# Tuning an antibody Fv against a DUF4087 protein

The target is a DUF4087 domain-containing protein from Gammaproteobacteria: MKYFVILVSCIIIFSLWPSWSDGPYEVYWIDGEKSLGYSLGEGAYIRRIESPRKMEANEKYISMYACPDDSCGFYYIDKTKDHQFAEASEFVFGPYTKAKFMELQQTMLLPKLDTE

The starting Fv, with heavy and light chains each numbered sequentially: VH: DVQLQESGPSLVKPSQTLSLTCSVTGDSISSGIWSWIRKFPGNRLEYMGYVLNSRITLYNPSLKSRISITRDTSKNQYYLDLNSVTTEDTATYYCANKNFAYWGQGTLVTVSA VL: DIVLTQSPATLSVTPGNSVSLSCRASQSVGSLLHWYQQKSHESPRLLIKYASELVSGIPSRFSGSGSGTDFTLSINSVETEDFGMYFCQQVRSSLVTFGGGTKLEIK

The two are predicted to dock like this:
Amino acid sequence: MKYFVILVSCIIIFSLWPSWSDGPYEVYWIDGEKSLGYSLGEGAYIRRIESPRKMEANEKYISMYACPDDSCGFYYIDKTKDHQFAEASEFVFGPYTKAKFMELQQTMLLPKLDTE
Amino acid sequence: DVQLQESGPSLVKPSQTLSLTCSVTGDSISSGIWSWIRKFPGNRLEYMGYVLNSRITLYNPSLKSRISITRDTSKNQYYLDLNSVTTEDTATYYCANKNFAYWGQGTLVTVSA
Amino acid sequence: DIVLTQSPATLSVTPGNSVSLSCRASQSVGSLLHWYQQKSHESPRLLIKYASELVSGIPSRFSGSGSGTDFTLSINSVETEDFGMYFCQQVRSSLVTFGGGTKLEIK
């Protein structure tokens, strides 16, 4: 299983400088694996999605292209329903094909991803 | 279906430690947040805290010096220890799963000399 | 801490009439507010999540509204099985808090 991200102080520069963030959402690395997490503070995270490649956020949503278990697809997060106690199915949606995601992007005003 | 059930003593003397067990069926406690909540006489609910794993807990600041929440994934149980109790700790104690969709039936603990 | 203030403390109603219960937050919780019913000798029962989403299996006479700081639980045509305590809960902050409750009693 089981990667819980605990950012240990032995990675000083990386732990002080997340590669991407939007409010409580941060990209982090554990054992060479990239994840998007919901920060609980003090270097602790609840993982929201594995292997994110591209991400864009607006006020309500995060759009993502991600490859959990080496199976790639498009996802979005509804930030208005996410909190530390939330079930992922209530606020993380996907995977979608590119065609379906482009449709959702227009109808829901999801953040635009650079898909090329 | 997820089911949670509290167990432990119904009477504890002042200054002792109150210790409760939550037994969970229908879901594994190895993932997610698992909570303790109590309800005082007069119907006031207080969130006590949670355990996420062996290293990550959140405790209500009003209880922080006295509370410990732990788990045993092999038994699918998690625990509440509340030290140095007083009569003001008399309450019905509930365990609940991470999205608060499932609660135990509650166990009344009376703190009395 | 985010304080939730519920009013009224007690509400007496004749079955068949409709009621509204109020919950006010000391600071904005967005839509991260849930409603529970608790009858005597039972555990809390989740009725409404995210201010307005009816939980599966809950009768449609229950509804929720509001956002930010002011929230309302409505019960259309109260039935005798609806009496008991009603609590609001916020999950916006890291420390969960509950309202003081409204007791719904049958007149």

Every structure and outcome here is computed, and none has been confirmed by experiment.

## The light-chain loops and their heavy-chain neighbours

Problem: Is the heavy p.Arg55Ile/light p.Tyr50Leu mutant predicted to bind more strongly than the starting design?

Solution: No, it appears comparable. Both CDR2 loops gain an aliphatic side chain, but neither design docks reliably, so contacts cannot be compared. The start remains the running best.

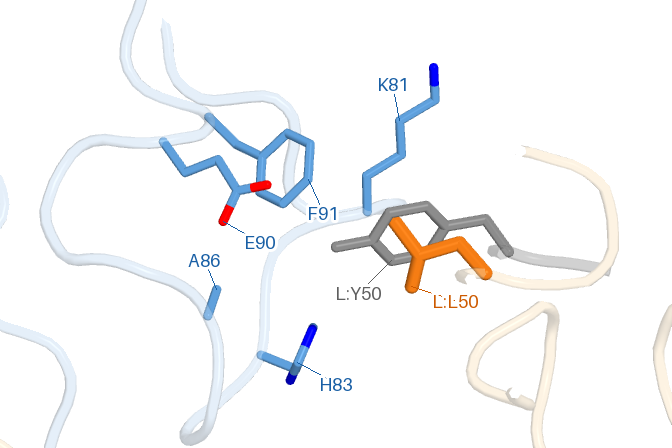
Light p.Tyr50Leu near target Lys81, His83 and Glu90, with the old side chain gray, the new one orange and target residues blue. In every panel, a dashed line is a polar contact in that particular model; only those that persist from model to model count as bonds in the text.

Problem: Does light p.Val96Met impair predicted binding?

Solution: Yes, it does. A longer, flexible side chain replaces a compact one in CDR3, though the placement is too uncertain to explain the loss. Valine stays.

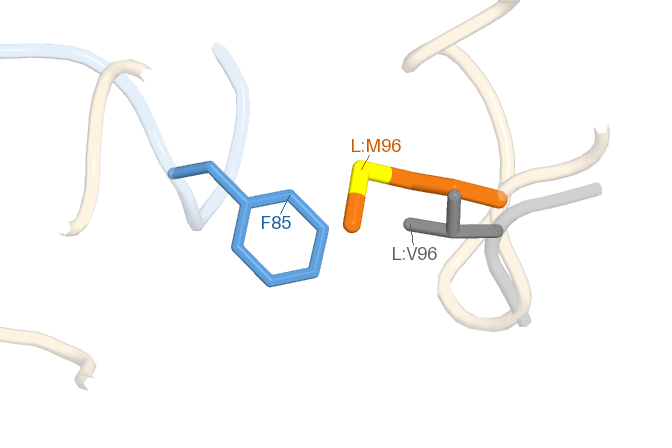
Light p.Val96Met near target Phe85.

Problem: Is heavy p.Lys98Val/light p.Leu32Asn predicted to enhance affinity, reduce it or be neutral?

Solution: Affinity-reducing, in the model. Heavy CDR3 loses a charge and light CDR1 a hydrophobic side chain. Without a dependable pose, the cause is unclear.

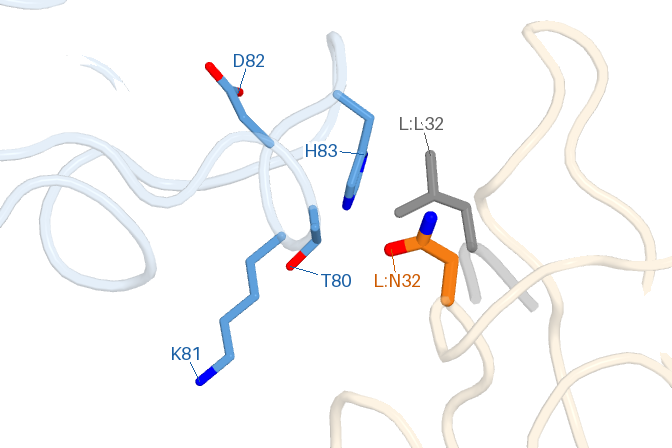
Light p.Leu32Asn near target Thr80, Lys81, Asp82 and His83.

Problem: Is heavy p.Tyr50Asn/light p.Tyr50Asn predicted to bind more strongly?

Solution: No, it appears to bind more weakly. Each CDR2 trades an aromatic ring for a small amide, and the docking stays unresolved.

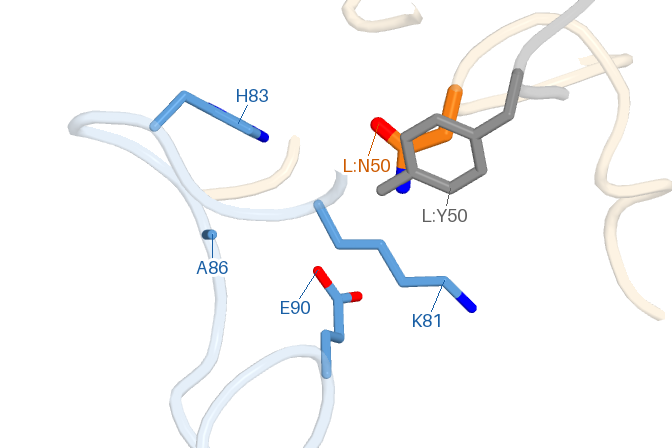
Light p.Tyr50Asn near target Lys81, His83 and Glu90.

## Around heavy CDR2

Problem: Does heavy p.Leu52Tyr impair predicted binding?

Solution: No, it is left intact. Leucine has no trustworthy placement, whereas the tyrosine rests against target Ile46. That contact brings no clear gain, so the start still leads.

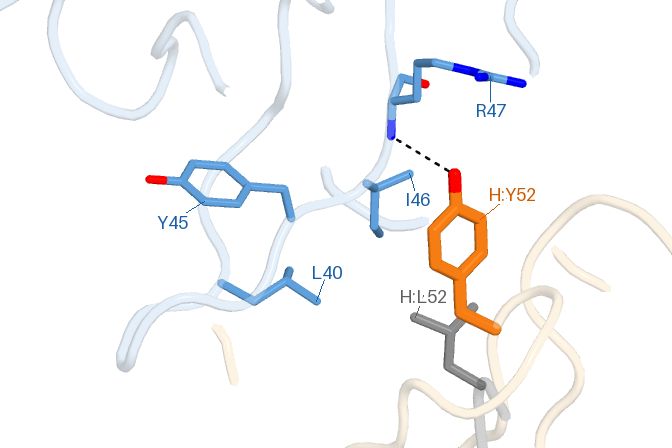
Heavy p.Leu52Tyr near target Leu40, Tyr45 and Ile46.

Problem: How does heavy p.Leu58Ser/light p.Tyr50Asn classify for predicted affinity?

Solution: As affinity-reducing. Both CDR2 positions become smaller and more polar, with no reliable contacts to interpret. Light Asn50 has now featured in two weaker predictions, but never alone.

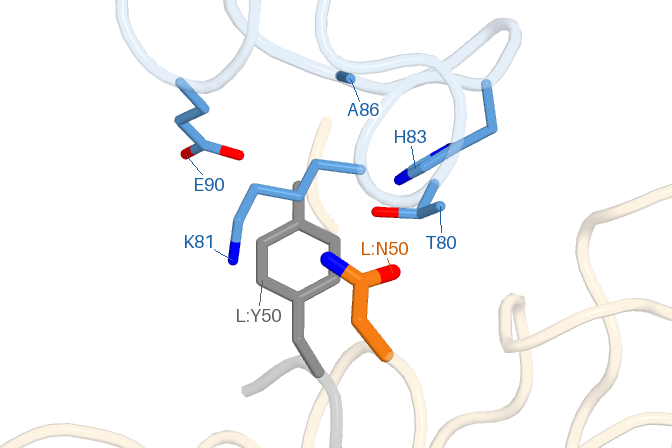
Light p.Tyr50Asn near target Thr80, Lys81, His83 and Glu90.

Problem: Is heavy p.Arg55Lys predicted to bind more strongly?

Solution: No, it appears comparable. The swap preserves the positive charge and leaves the pose uncertain. None of the mutations so far is kept.

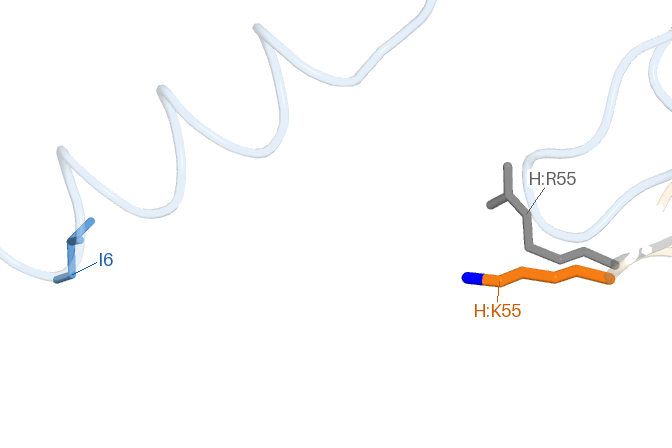
Heavy p.Arg55Lys near target Ile6.

## The CDR1 and CDR2 loops

Problem: Does heavy p.Gly32Ser/light p.Ser31Leu impair predicted binding?

Solution: No, it improves it, and both mutations enter the running best. Where the start has no settled pose, light Leu31 now grazes target Thr80, while heavy Ser32 has no consistent partner. Such sparse contacts do not explain the gain.

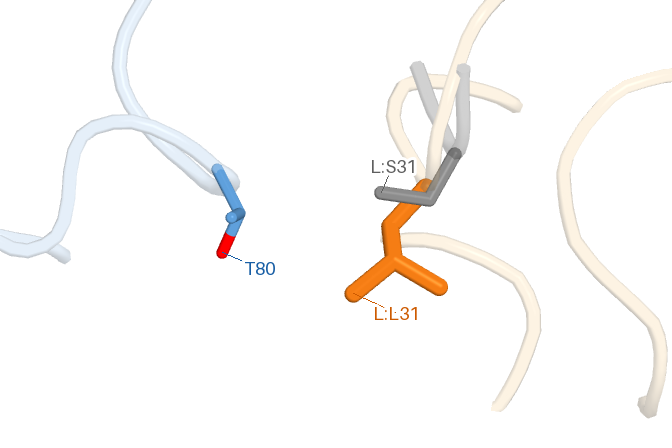
Light p.Ser31Leu near target Thr80.

Problem: Is heavy p.Leu52Tyr/light p.His34Asp predicted to enhance affinity, reduce it or be neutral?

Solution: Affinity-enhancing, as modelled, and both mutations carry forward. Heavy Leu52 only brushes target Leu40, but tyrosine lies against both Leu40 and Ile46, plausibly covering this hydrophobic patch better. Light Asp34 gives up histidine's faint contact with target His83, and light Tyr50 loses its packing and hydrogen bond there too. Heavy Tyr52 alone was neutral earlier, so the gain may depend on its companions.

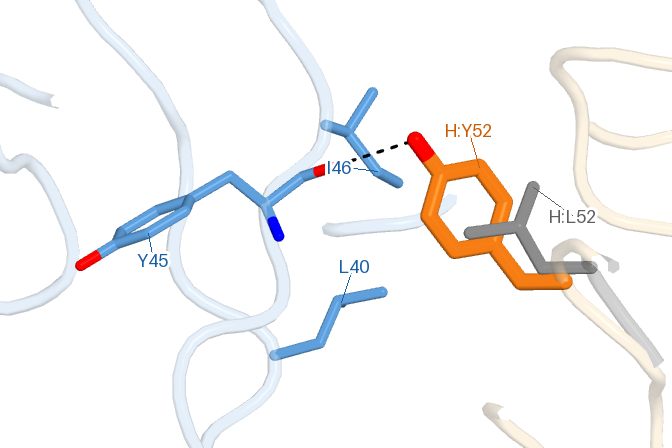
Heavy p.Leu52Tyr near target Leu40, Tyr45 and Ile46.

Problem: Is light p.Tyr50Val predicted to bind more strongly?

Solution: Yes, it appears to bind much more strongly and becomes the running best. Tyrosine packs against target Lys81 and Glu90, hydrogen bonding to the former's backbone and to the latter. Valine forfeits those bonds and nestles against target Lys81 and Phe91.

Elsewhere, heavy Ile33 meets target Leu40, heavy Tyr52 meets target Ala44, and heavy Arg55 hydrogen bonds to the target Glu42 backbone. Heavy Lys98 escapes the like charge of target Arg48, although heavy Tyr47 and Tyr50 lose packing on target Phe85 and Gln84, respectively. A compact nonpolar residue may let the whole Fv seat better. Leucine and asparagine brought no gain here, but came with other mutations in an earlier design.

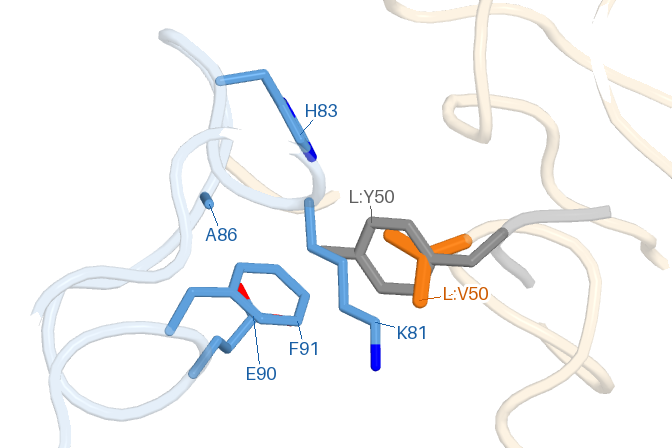
Light p.Tyr50Val near target Lys81, His83, Glu90 and Phe91.

## Facing target Phe85 and Leu40

Problem: Does heavy p.Phe100Leu/light p.Leu32Phe impair predicted binding?

Solution: Yes, severely. In the running best, heavy Phe100 in CDR3 sits against target Phe85, and light Leu32 in CDR1 against target Lys81 and His83. The mutant no longer docks convincingly. Removing one ring may leave a gap, or adding the other may crowd the interface. Neither change is kept.

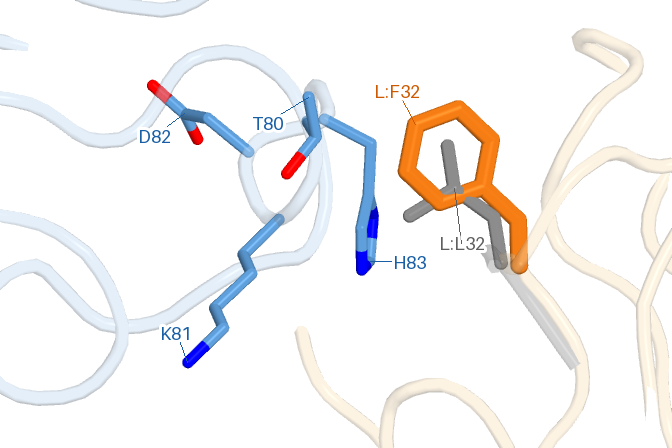
Light p.Leu32Phe near target Thr80, Lys81, Asp82 and His83.

Problem: How does heavy p.Ile56Trp/light p.Asp34His classify for predicted affinity?

Solution: As affinity-enhancing, and it becomes the running best. Heavy Ile56 in CDR2 touches target Glu42 and Ala44, and tryptophan extends that coverage to Leu40 and Gly41. A broad ring plausibly suits a surface where glycine and alanine leave room. The restored light His34 skims target His83, which aspartate does not steadily reach. Heavy Tyr50 regains packing on target Gln84, while heavy Arg55 loses its backbone hydrogen bond. Neither mutation can claim the gain alone.

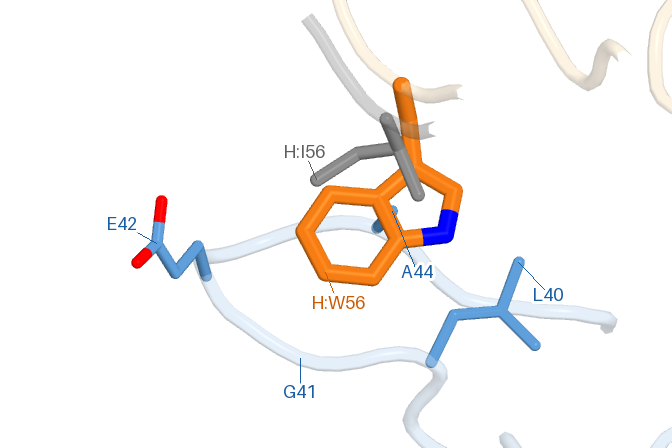
Heavy p.Ile56Trp near target Leu40, Gly41, Glu42 and Ala44.

Problem: Is heavy p.Tyr50Ile/p.Lys98Ile predicted to bind more strongly?

Solution: No, it appears far weaker and is dropped. Heavy Tyr50 hydrogen bonds to target Gln84 and packs against it and Phe85, whereas isoleucine just grazes Phe85. Heavy Lys98 lies along target Ile46 and Phe85, hydrogen bonds to the Ala86 backbone and forms a salt bridge with Glu87. Its replacement keeps only Phe85. Heavy Ile33 also shifts from target Leu40 and Phe85 to Ile46. This region seems to need polar tips as well as hydrophobic bulk.

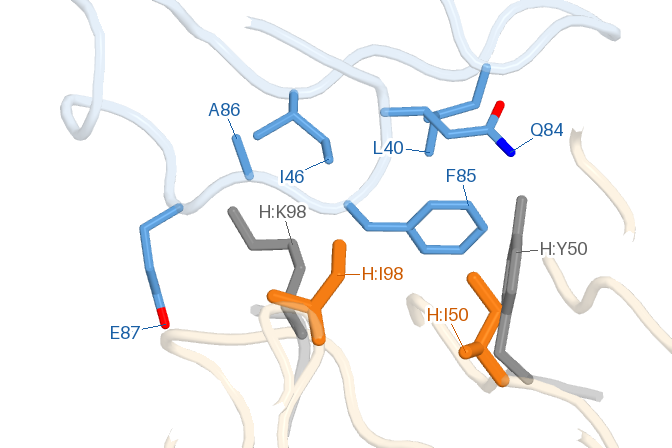
Heavy p.Tyr50Ile/p.Lys98Ile near target Ile46, Gln84, Phe85 and Glu87.

Problem: Does heavy p.Asn99Asp/light p.Leu32Arg impair predicted binding?

Solution: Yes, greatly, so the running best stands. Heavy Asn99 makes a backbone-to-backbone hydrogen bond with target Phe85, packs against Glu87 and Glu90, and hydrogen bonds to Glu90. Aspartate loses all this and puts a negative charge beside target Glu87. Light Arg32 keeps target His83 and bonds to the Lys79 and Asp82 backbones, but loses leucine's contact with Lys81. Light Glu53 also stops packing on target Lys81 and nears Glu90. Charge repulsion is a plausible contributor, though either mutation could be responsible.

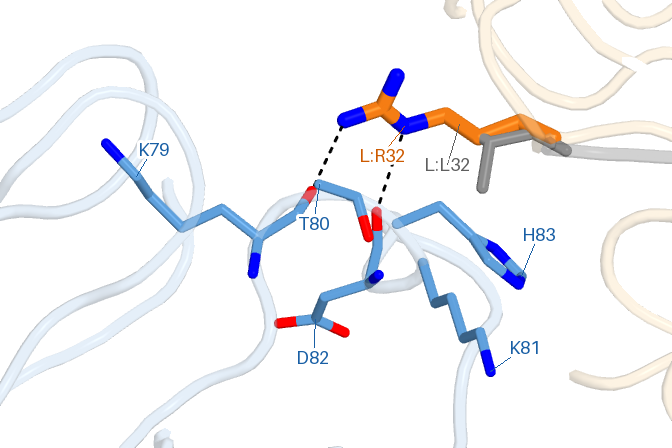
Light p.Leu32Arg near target Lys79, Lys81, Asp82 and His83.

Problem: Is heavy p.Ile33Tyr/light p.Ser94Leu predicted to enhance affinity, reduce it or be neutral?

Solution: Strongly affinity-reducing, in the model, and it is set aside. Heavy Tyr33 in CDR1 keeps isoleucine's contacts with target Leu40 and Phe85, adds Ile46 and Gln84, and hydrogen bonds to the Gln84 backbone. Light Leu94 in CDR3 lacks serine's hydroxyl and bonds to target Gln84 through its own backbone instead. Meanwhile, heavy Tyr50 loses packing on target Gln84, and heavy Tyr52 loses target Ala44 and a hydrogen bond to the Tyr45 backbone. The added bulk may win contacts at its neighbours' expense.

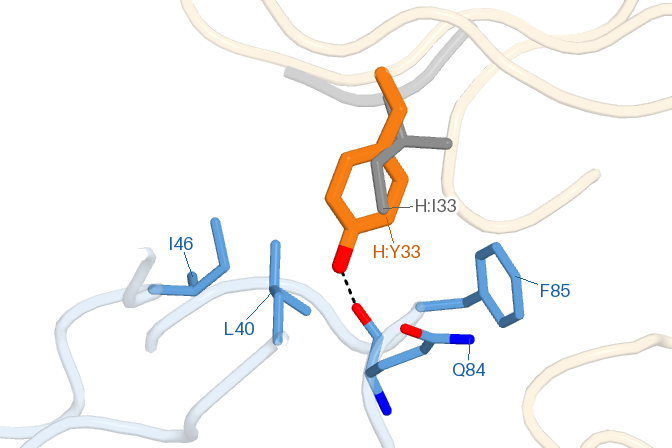
Heavy p.Ile33Tyr near target Leu40, Ile46, Gln84 and Phe85, with the old binder laid onto the new pose.

Problem: Is heavy p.Trp56Asn/p.Phe100Val predicted to bind more strongly?

Solution: No, it appears to bind far more weakly. Heavy Asn56 retains only target Ala44 from the tryptophan's footprint, and heavy Val100 no longer holds target Phe85. Heavy Lys98 trades packing on target Phe85 for Glu87, and heavy Tyr50 lets go of target Gln84. Both rings probably supply useful surface, but they are removed together, so their shares are unknown.

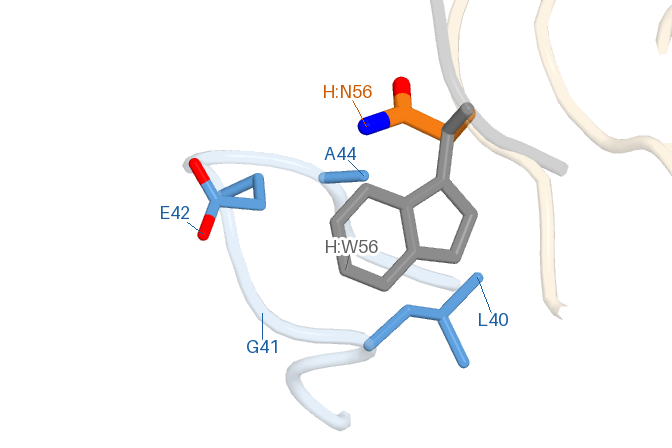
Heavy p.Trp56Asn near target Leu40, Gly41, Glu42 and Ala44.

## The whole interface

The overall best carries heavy p.Gly32Ser/p.Leu52Tyr/p.Ile56Trp and light p.Ser31Leu/p.Tyr50Val. It is predicted to bind far better than the start, with a confidently modelled interface.

Its sequence is: VH: DVQLQESGPSLVKPSQTLSLTCSVTGDSISSSIWSWIRKFPGNRLEYMGYVYNSRWTLYNPSLKSRISITRDTSKNQYYLDLNSVTTEDTATYYCANKNFAYWGQGTLVTVSA VL: DIVLTQSPATLSVTPGNSVSLSCRASQSVGLLLHWYQQKSHESPRLLIKVASELVSGIPSRFSGSGSGTDFTLSINSVETEDFGMYFCQQVRSSLVTFGGGTKLEIK

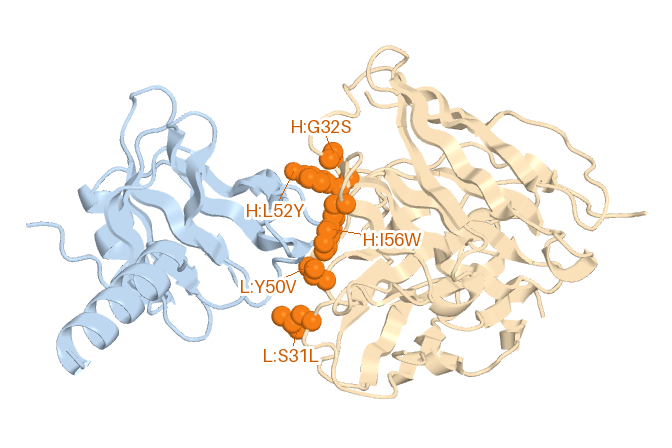
The final complex, with the target pale blue, the binder pale orange and side chains that differ from the start as orange spheres.

The predictions favor surrounding target Phe85 with hydrophobic side chains: heavy Ile33, Tyr50 and Phe100, and light Val91 and Val96. Along the target stretch from Leu40 to Ile46, they favor broad aromatics, heavy Tyr52 and Trp56. Around target Lys81, they favor aliphatic residues: light Leu31, Leu32 and especially the compact Val50, which also reaches helical target Phe91 and gives the only large gain traceable to one mutation.

The favored polar partners are a lysine at heavy 98 for target Glu87, a neutral amide at heavy 99 for target Glu90, and hydroxyls at heavy 50 and light 94 for target Gln84. Light Lys49 and Glu53 add salt bridges to target Glu90 and Lys81, respectively.

On the evidence of paired mutations, the predictions argue against placing an acid beside target Glu87, stripping those polar groups, shrinking the heavy-chain aromatics, or enlarging heavy Ile33 or light Leu32.